Sequence Changes in a Nanobody Against a Helix-Turn-Helix Protein and Their Predicted Effects on Binding

Target, a helix-turn-helix domain-containing protein from Rhizobiaceae: MNPYSEPERLTIMLACCYKASQQHFSHLPLRYLISPPNHMLDAALARQVALYIFHEEFNVPRRRIVSMLGIARSTMLMAVRVIEARRADGVFDRMYHRVASRAGDLFMAELAKAAEAA
Starting binder, a nanobody: QVKLEESGGGLVQAGGSLRLSCAASERTFSIRLMAWFRQAPGAEREFVAVIDWRDGSTYYADSVKGRFTISRDNAKVTVYLQMNNLKREDTAVYFCAVSYLRIGAGLEKRYAYWGQGTQVTVSS

This is the structural model for those sequences.
């Protein structure tokens, strides 16, 4: 059922998080979520949603994410703080849960494809 | 890969108790949930209980609340299900399962790895 090594699994999980967030922020090309242009606040937010889901829902420690992405620790801490603050708003929190659920769906589909290919 | 081994099933009288165990072969920060599901003959598999490996919080199906307790041993990546005051309707194969994510904790589709199951039979 789980054909991936841990590093491969984490890479796929992160890709699913980015994809799910991009599907909500669908005006943005995926590359802007991965590397947001300076001052593009919606791209930065979309990235923060993806990173938060990777940390909070997939249980990946902040240190591991920082190491994987080569981003500043402060960038990861800010993502957590911003999303937690925004989740106090019910409309945002409902959107968050839809995106998180989508990330989970995408990841389980990847696992299923890998199992079939075996 | 994560391998799950359940144990502790058997035959027990109504009102009795059993303790199930499930040991996982892999300890990793990416395991988020460990859960028990059960399947009675001719029925769909149903959620019983889950423990969140990150913070230790627990959730139970209404049918078992107050009678069943899920717990863990962090040193041995092992989850337990203490089943008290057992009833005939608790008869089922009990499955241990692991998920990498918290969303959808009661949904079997979220669980990546499953044990082979252990039979619990409650007699009158």
């Amino acid at each position: 059922m789980n054909p991936y090594s841990e590093p491969e699994r984490l890479t796929i999980m992160l890709a699913c998080c980015y994809k799910a967030s991009q599907q909500h922020f669908s005006h943005l090309p995926l590359r802007y979520l991965i590397s947001p242009p300076n001052h593009m606040l919606d791209a930065a937010l979309a990235r923060q949603v993806a990173l938060y889901i990777f940390h909070e829902e997939f249980n990946v420690p902040r240190r591991r994410i920082v190491s994987m992405l080569g981003i500043a620790r402060s960038t990861m801490l800010m993502a957590v703080r911003v999303i937690e603050a925004r989740r106090a708003d019910g409309v945002f929190d409902r959107m968050y849960h839809r995106v998180a659920s989508r990330a989970g769906d995408l990841f389980m589909a990847e696992l299923a494809k890998a199992a079939e290919a075996a | 890969q994560v391998k799950l081994e359940e144990s502790g099933g058997g035959l027990v009288q109504a009102g009795g108790s059993l303790r199930l165990s499930c040991a996982a072969s892999e300890r990793t920060f990416s395991i988020r949930l460990m859960a028990w599901f059960r399947q009675a003959p001719g029925a769909e598999r149903e959620f019983v209980a889950v423990i969140d490996w990150r913070d230790g919080s627990t959730y139970y199906a209404d049918s078992v609340k107050g009678r069943f307790t899920i717990s863990r041993d962090n040193a041995k990546v092992t989850v337990y299900l203490q089943m008290n005051n057992l009833k005939r309707e608790d008869t089922a194969v009990y499955f241990c399962a692991v998920s990498y994510l918290r969303i959808g904790a009661g949904l079997e589709k979220r669980y990546a790895y499953w044990g082979q199951g252990t039979q619990v039979t409650v007699s009158s």

Residues were numbered sequentially along each chain, not by an antibody scheme. All structures and all changes in affinity described here were computed, not measured, and whether any design binds is unknown.

The site on the target combined greasy and charged surface. Its helices offered the nonpolar side chains of Met13, Phe58 and Phe107, the acidic Glu56, Glu57 and Asp105, the basic Arg9, and the small residues Ala100, Ser101 and Gly104. Asn59 lay in a neighboring loop. The starting nanobody was modelled to cover this surface mainly with its long CDR3. Binder Leu101 packed against the target's Phe58 and Gly104, binder Arg102 paired with Glu56 and Glu57, and binder Lys109 and Arg110 both paired with Asp105. CDR1 and binder Arg54 in CDR2 reached the target around Glu56 and Asn59.

1. The first trial placed threonine in place of Ile103, a CDR3 residue whose side chain packed on the target's His97, Ala100 and Ser101. The mutation was expected to leave affinity about unchanged, so the starting design remained the best design so far. Thr103 made only light contact with the target's Glu57, Ala100 and Ser101. Threonine is similar in size to part of isoleucine and keeps a methyl group, which may be why the swap was tolerated.

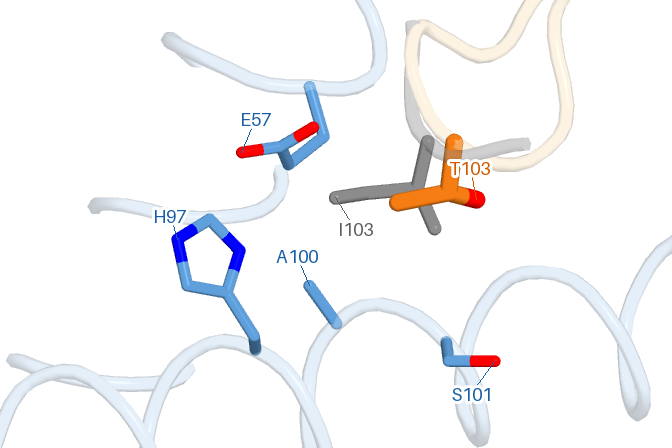
Close-up of threonine in place of Ile103, with the old side chain gray, the new one orange, and the target's Glu57, His97, Ala100 and Ser101 blue. Dashes in these pictures mark polar contacts in a single prediction; only those that persist from model to model count as bonds in the text.

2. Two neighboring CDR3 mutations were made together: leucine in place of Tyr111 and glycine in place of Ala112. Tyr111 had grazed the target's Met108, and Ala112 had lightly touched Met1, Met108 and Leu111. The pair was expected to reduce affinity, and the best design so far was kept. Neither new residue was placed with confidence, so the contacts do not explain the loss or divide it between the two.

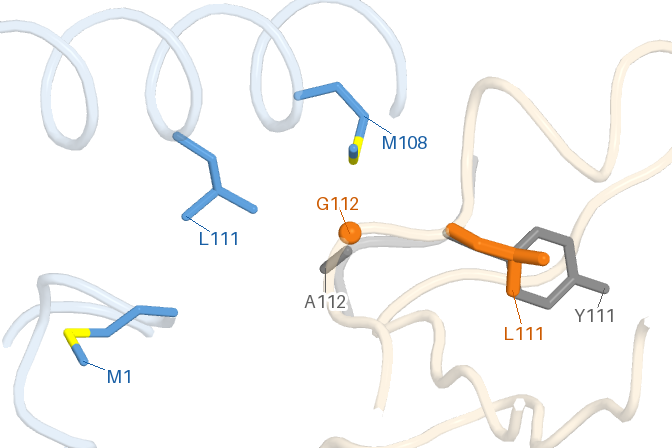
Close-up of leucine in place of Tyr111 and glycine in place of Ala112, with the target's Met1, Met108 and Leu111.

3. Proline was tried in place of Tyr100 in CDR3. The tyrosine had hydrogen-bonded to the target's Asn2 and Arg9 and packed on Arg9, Met13 and Phe107. Affinity was expected to stay about the same, and the best design so far did not change. Pro100 kept only the packing on Phe107. Binder Ala112 gained packing on the target's Met108, while binder Arg110 lost its packing on Gly104. The tyrosine's hydrogen bonds may therefore have contributed little overall.

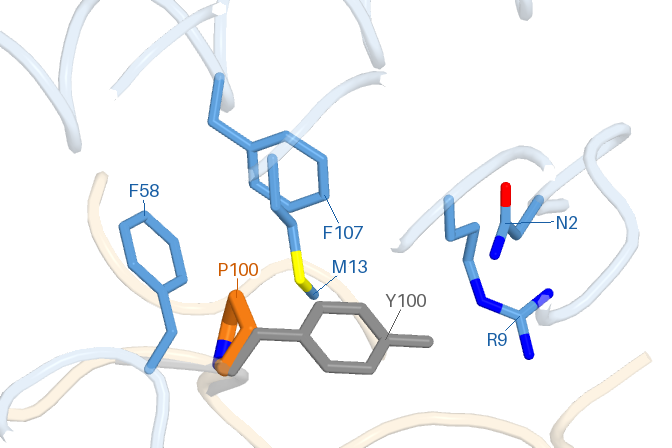
Close-up of proline in place of Tyr100, with the target's Asn2, Arg9, Met13, Phe58 and Phe107.

4. This trial joined asparagine in place of Thr28 in CDR1 with lysine in place of Ile103 in CDR3. Thr28 had hydrogen-bonded to the target's Glu6, and Ile103 had packed on His97, Ala100 and Ser101. Together the mutations were expected to reduce affinity, and they were not carried forward. The model gave no reliable position for either new side chain. A charged lysine may have been a poor substitute for nonpolar isoleucine, but the trial does not separate the two mutations.

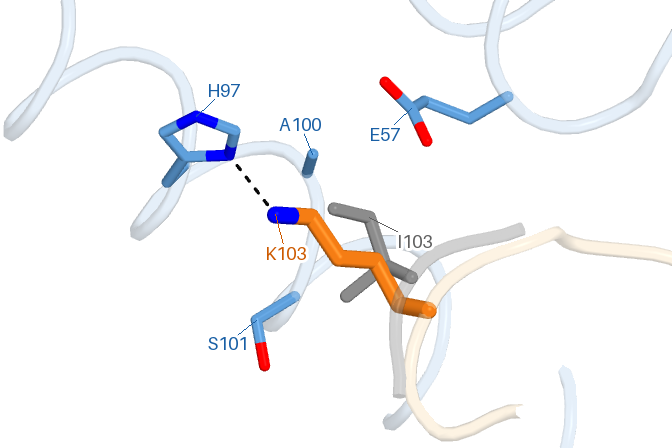
Close-up of lysine in place of Ile103, with the target's Glu57, His97, Ala100 and Ser101.

5. Phenylalanine in place of Tyr100 was combined with asparagine in place of Arg102. Tyr100 had the hydrogen bonds and packing described in trial 3. Arg102 had formed salt bridges with the target's Glu56 and Glu57, packed on both, and shared a backbone-to-backbone hydrogen bond with Glu57, although it also sat near the like-charged Arg87. The double mutant was expected to reduce affinity, leaving the best design so far in place. Neither replacement was confidently positioned. Loss of the positive charge facing two glutamates is a plausible cause, though the phenylalanine may have shared in it.

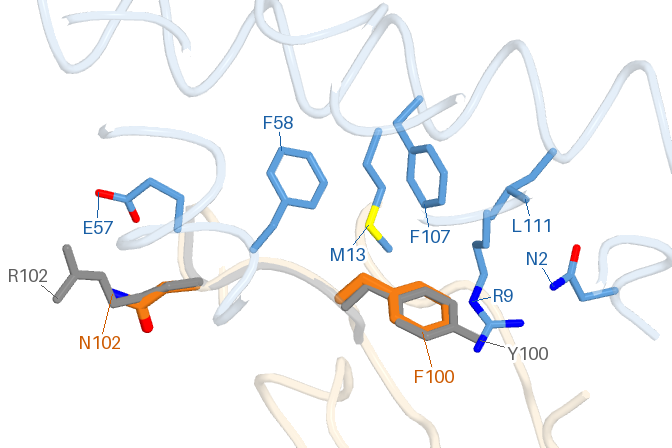
Close-up of phenylalanine in place of Tyr100 and asparagine in place of Arg102, with the target's Asn2, Arg9, Met13, Glu57, Phe58, Phe107 and Leu111.

6. Valine in place of Ser30 in CDR1 was paired with tyrosine in place of Arg110 in CDR3. Ser30 had only grazed the target's Arg9, Met13, Phe58 and Asn59. Arg110 had formed a salt bridge with Asp105, hydrogen-bonded to Ser101 through both that residue's side chain and its backbone, and packed on Gly104. The pair was expected to enhance affinity and became the best design so far. Tyr110 hydrogen-bonded to the Ser101 backbone and to Asp105, and packed on Gly104 and Asp105; Val30 still made only light contact. Binder Leu101 gained packing on the target's Phe107, while binder Ile31 and Arg54 lost some contacts around His55 and Asn59. Tyrosine can combine polar contacts with aromatic packing, which may have helped, but the share due to Val30 is unresolved.

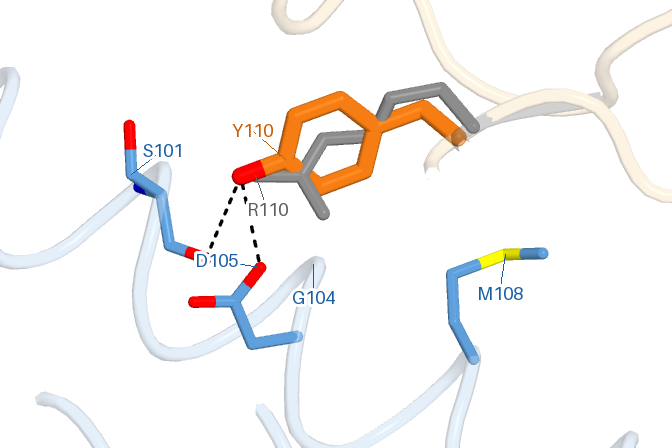
Close-up of tyrosine in place of Arg110, with the target's Ser101, Gly104, Asp105 and Met108.

7. Asparagine in place of Arg102 was now tested alone. In the best design so far, Arg102 still held its salt bridges with the target's Glu56 and Glu57, along with packing on Glu57 and the backbone-to-backbone hydrogen bond. This single mutation was expected to reduce affinity and was set aside. Asn102 kept the backbone bond and the packing on Glu57 but had no salt bridge. The likely reason is the lost positive charge opposite the two glutamates.

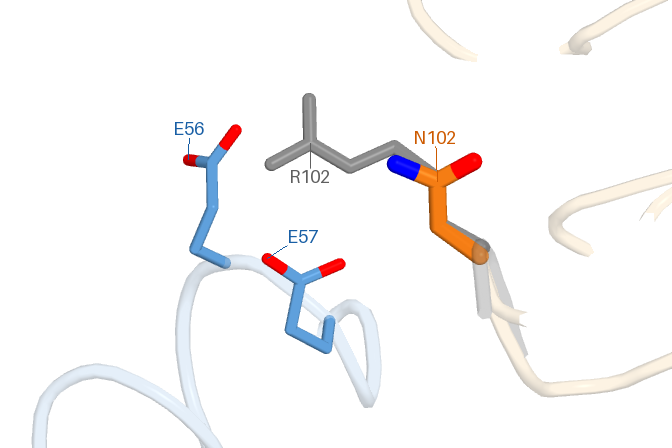
Close-up of asparagine in place of Arg102, with the target's Glu56 and Glu57.

8. Alanine was placed at position 103, where Ile103 now packed on the target's Glu57 and Phe58. A reduction in affinity was expected, and isoleucine was retained. Ala103 only brushed Glu57 and Ser101, and binder Leu101 lost its packing on Phe107. Binder Ile31 and Arg54 regained hydrogen bonds to Asn59 and His55, evidently without making up the difference. Alanine is probably too small to fill the space isoleucine occupied.

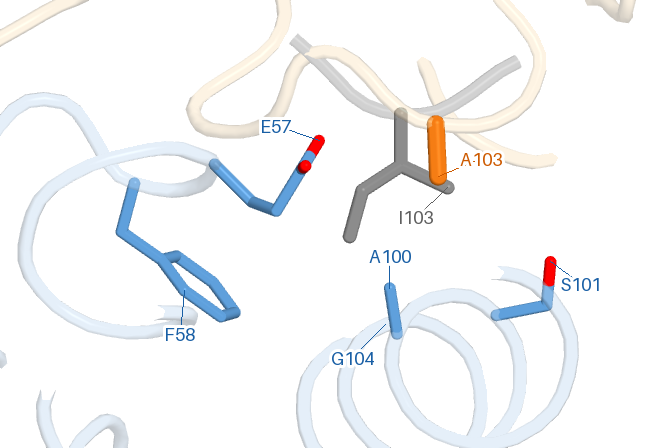
Close-up of alanine in place of Ile103, with the target's Glu57, Phe58, Ala100, Ser101 and Gly104.

9. Leucine was introduced in place of Tyr100, which in this design hydrogen-bonded to the target's Asn2 and packed on Arg9, Met13 and Phe107. The mutation was expected to enhance affinity, and it was carried forward in the new best design so far. Leu100 packed on Met13 alone in the model. Fewer contacts do not by themselves explain a gain, although a purely nonpolar side chain does suit a methionine.

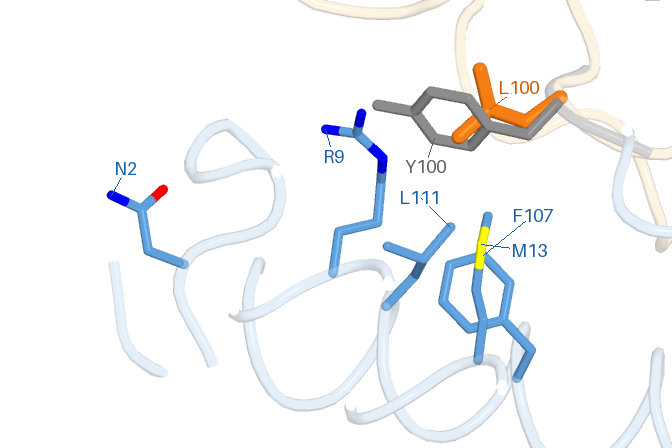
Close-up of leucine in place of Tyr100, with the target's Asn2, Arg9, Met13, Phe107 and Leu111.

10. Tyrosine in place of Val30 came together with phenylalanine in place of Tyr110. Val30 had lightly touched the target's Asn59. Tyr110 had hydrogen-bonded to Asp105 and the Ser101 backbone while packing on Gly104, Asp105 and Met108. The combination was expected to reduce affinity, and the best design so far stood. Phe110 packed on Ser101, Gly104 and Asp105 but made no hydrogen bonds, and Tyr30 still only grazed Asn59. Binder Gln1 gained packing on the target's Met1. Losing the tyrosine's hydroxyl group probably mattered, though the change at position 30 cannot be excluded.

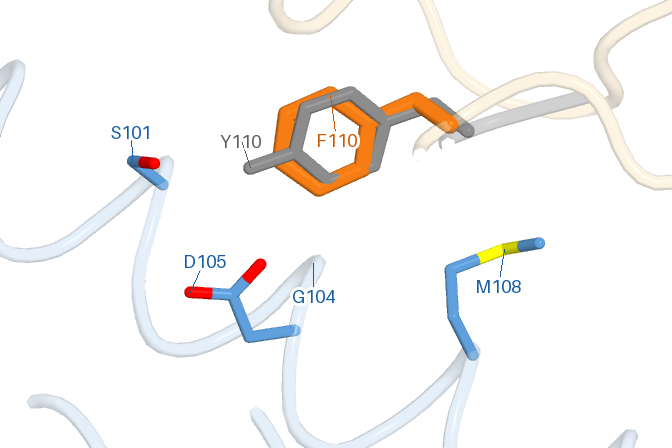
Close-up of phenylalanine in place of Tyr110, with the target's Ser101, Gly104, Asp105 and Met108.

11. Proline in place of Val30 was joined with lysine in place of Arg102. Val30 had made slight contact with the target's Asn59, and Arg102 had bridged Glu56 and Glu57. The two mutations were expected to enhance affinity and entered the best design so far. Pro30 packed on the target's Arg9. Lys102 kept a salt bridge with Glu56, as well as the backbone bond to Glu57 and packing on it. The backbone of binder Val2 also gained a hydrogen bond to the target's Tyr4. Lysine preserves the positive charge that position 102 seems to need, but the gain cannot be assigned to either mutation.

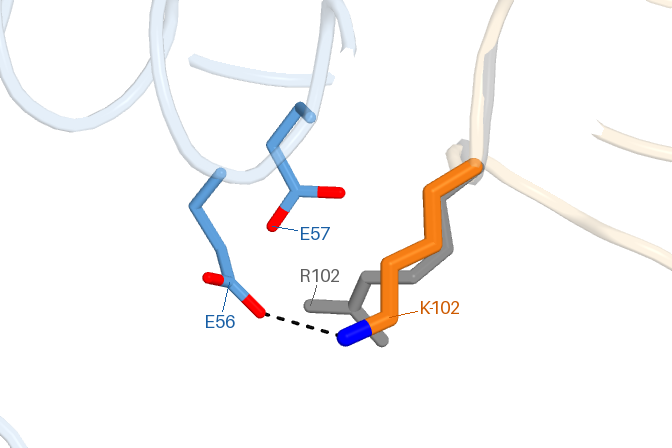
Close-up of lysine in place of Arg102, with the target's Glu56 and Glu57.

12. Lysine was tested in place of Leu101, the CDR3 side chain packed between the target's Phe58 and Phe107. It was expected to reduce affinity by a large margin, and leucine was kept. No dependable position was found for Lys101. A charged side chain is likely a poor match for two phenylalanines.

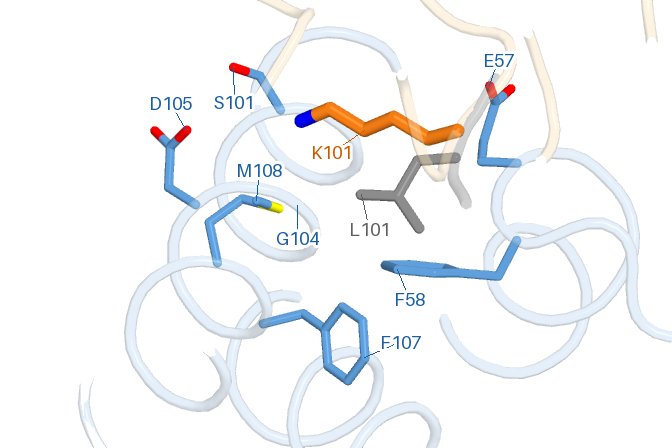
Close-up of lysine in place of Leu101, with the target's Glu57, Phe58, Ser101, Gly104, Asp105, Phe107 and Met108.

13. Leucine in place of Pro30 was combined with isoleucine in place of Tyr111. Pro30 had packed on the target's Arg9, and Tyr111 had lightly touched Met108. Affinity was expected to be strongly reduced, so neither mutation was adopted. Leu30 packed on the target's Leu10 and Val60 instead, while Ile111 still just touched Met108. Contacts from binder Val2 and Phe29 to the target's Tyr4 disappeared, as did the packing of binder Leu101 on Phe107; binder Ile31 and Arg54 regained hydrogen bonds to Asn59 and His55. The losses around Tyr4 and Phe107 may account for the result, but not for which mutation caused it.

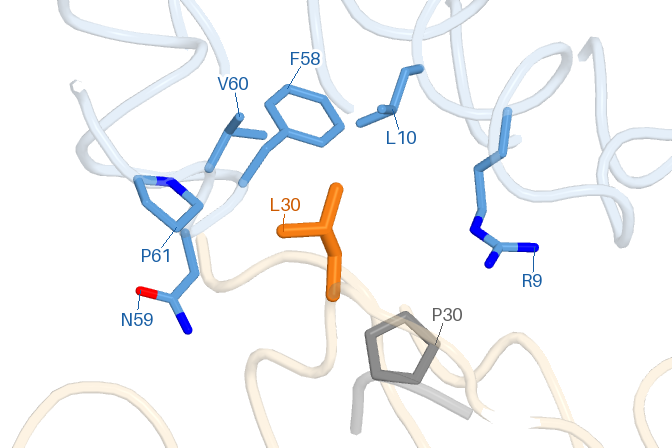
Close-up of leucine in place of Pro30, with the target's Arg9, Leu10, Phe58, Asn59, Val60 and Pro61.

14. Leucine replaced Tyr110 in a single mutation, at the residue that hydrogen-bonded to Asp105 and the Ser101 backbone and packed on Gly104, Asp105 and Met108. A large reduction in affinity was expected, and tyrosine stayed. Leu110 packed only on Gly104, though binder Ala112 gained packing on Met108. Leucine has neither a hydroxyl group nor an aromatic ring, which probably explains the loss.

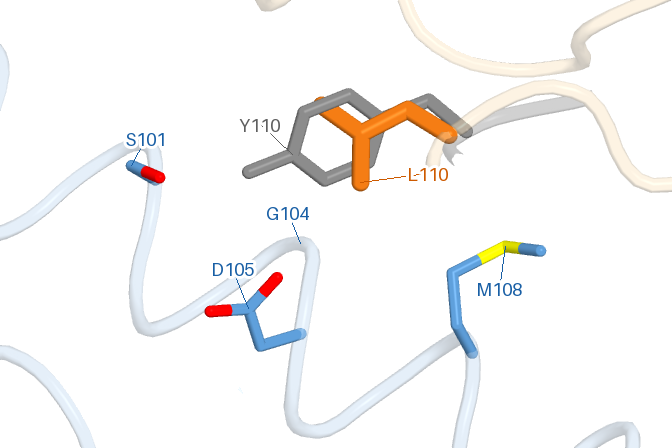
Close-up of leucine in place of Tyr110, with the target's Ser101, Gly104, Asp105 and Met108.

15. Glutamine in place of Leu100 was made alongside serine in place of Ile103. Leu100 had packed on the target's Met13 and Phe107, and Ile103 on Glu57 and Phe58. The pair was expected to reduce affinity greatly and was not kept. Neither new side chain could be located reliably. Replacing two nonpolar side chains with polar ones probably weakened the packing, with the split between them unknown.

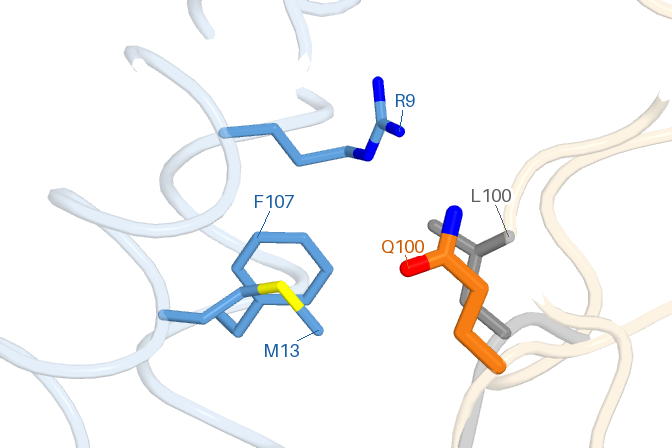
Close-up of glutamine in place of Leu100, with the target's Arg9, Met13 and Phe107.

16. Arginine was placed at two positions, in place of Ile31 in CDR1 and in place of Tyr110 in CDR3. Ile31 had brushed the target's Asn59, while Tyr110 had the contacts listed in trial 14. The double mutant was expected to reduce affinity, and the best design so far was unchanged. Arg110 formed a salt bridge with Asp105, hydrogen-bonded to the side chain and backbone of Ser101, and packed on Gly104, but no longer packed on Met108. The missing aromatic packing may have outweighed the added charge pairing, although Arg31 could also have contributed.

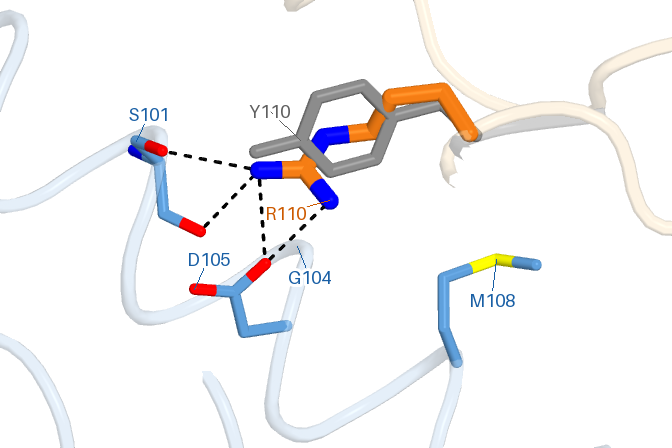
Close-up of arginine in place of Tyr110, with the target's Ser101, Gly104, Asp105 and Met108.

The overall best was the design from trial 11, with Pro30, Leu100, Lys102 and Tyr110. It was expected to have far higher affinity than the starting nanobody, and its interface was modelled with confidence.

Final design: QVKLEESGGGLVQAGGSLRLSCAASERTFPIRLMAWFRQAPGAEREFVAVIDWRDGSTYYADSVKGRFTISRDNAKVTVYLQMNNLKREDTAVYFCAVSLLKIGAGLEKYYAYWGQGTQVTVSS

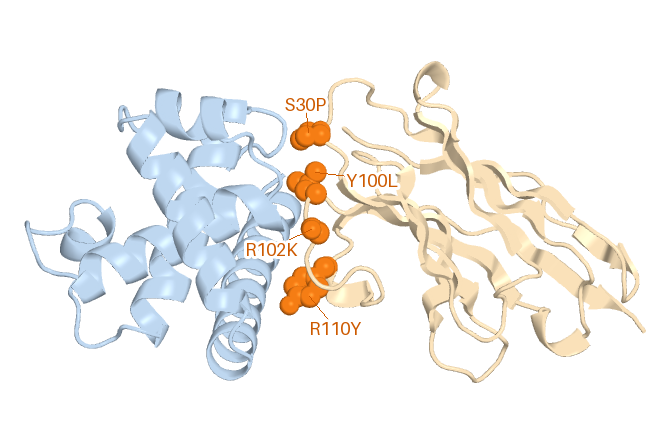
The whole final complex, target pale blue and binder pale orange, with the side chains that differ from the start shown as orange spheres.

The predictions favor a binder whose CDR3 matches the alternating greasy and acidic surface of this target. Position 101 should be nonpolar: leucine packs on the target's Phe58 and Phe107, and lysine there was strongly disfavored. Position 103 favors isoleucine. Threonine was about equal in the starting design, but alanine was worse later, and lysine and serine appeared only in losing pairs. Position 102 needs a positive charge facing Glu56 and Glu57. Arginine and lysine both supply it, whereas asparagine does not.

Position 110 favors tyrosine, which packs on Gly104 and Met108 while hydrogen-bonding to Asp105 and the Ser101 backbone. Leucine was clearly worse there; phenylalanine and arginine also fared worse, but alongside other mutations. At position 100, leucine near Met13 and Phe107 was favored over tyrosine, and proline merely matched tyrosine in the starting design. Binder Lys109, never varied, kept its salt bridge with Asp105.

Evidence elsewhere is weaker. Proline at position 30 belonged to the best design, but every mutation there was made with another. The same doubt covers positions 28, 31, 111 and 112, where changes appeared only in losing pairs. The safest course is to keep those residues, avoid charged or small polar side chains against the phenylalanines, and avoid removing the positive charge opposite the glutamates.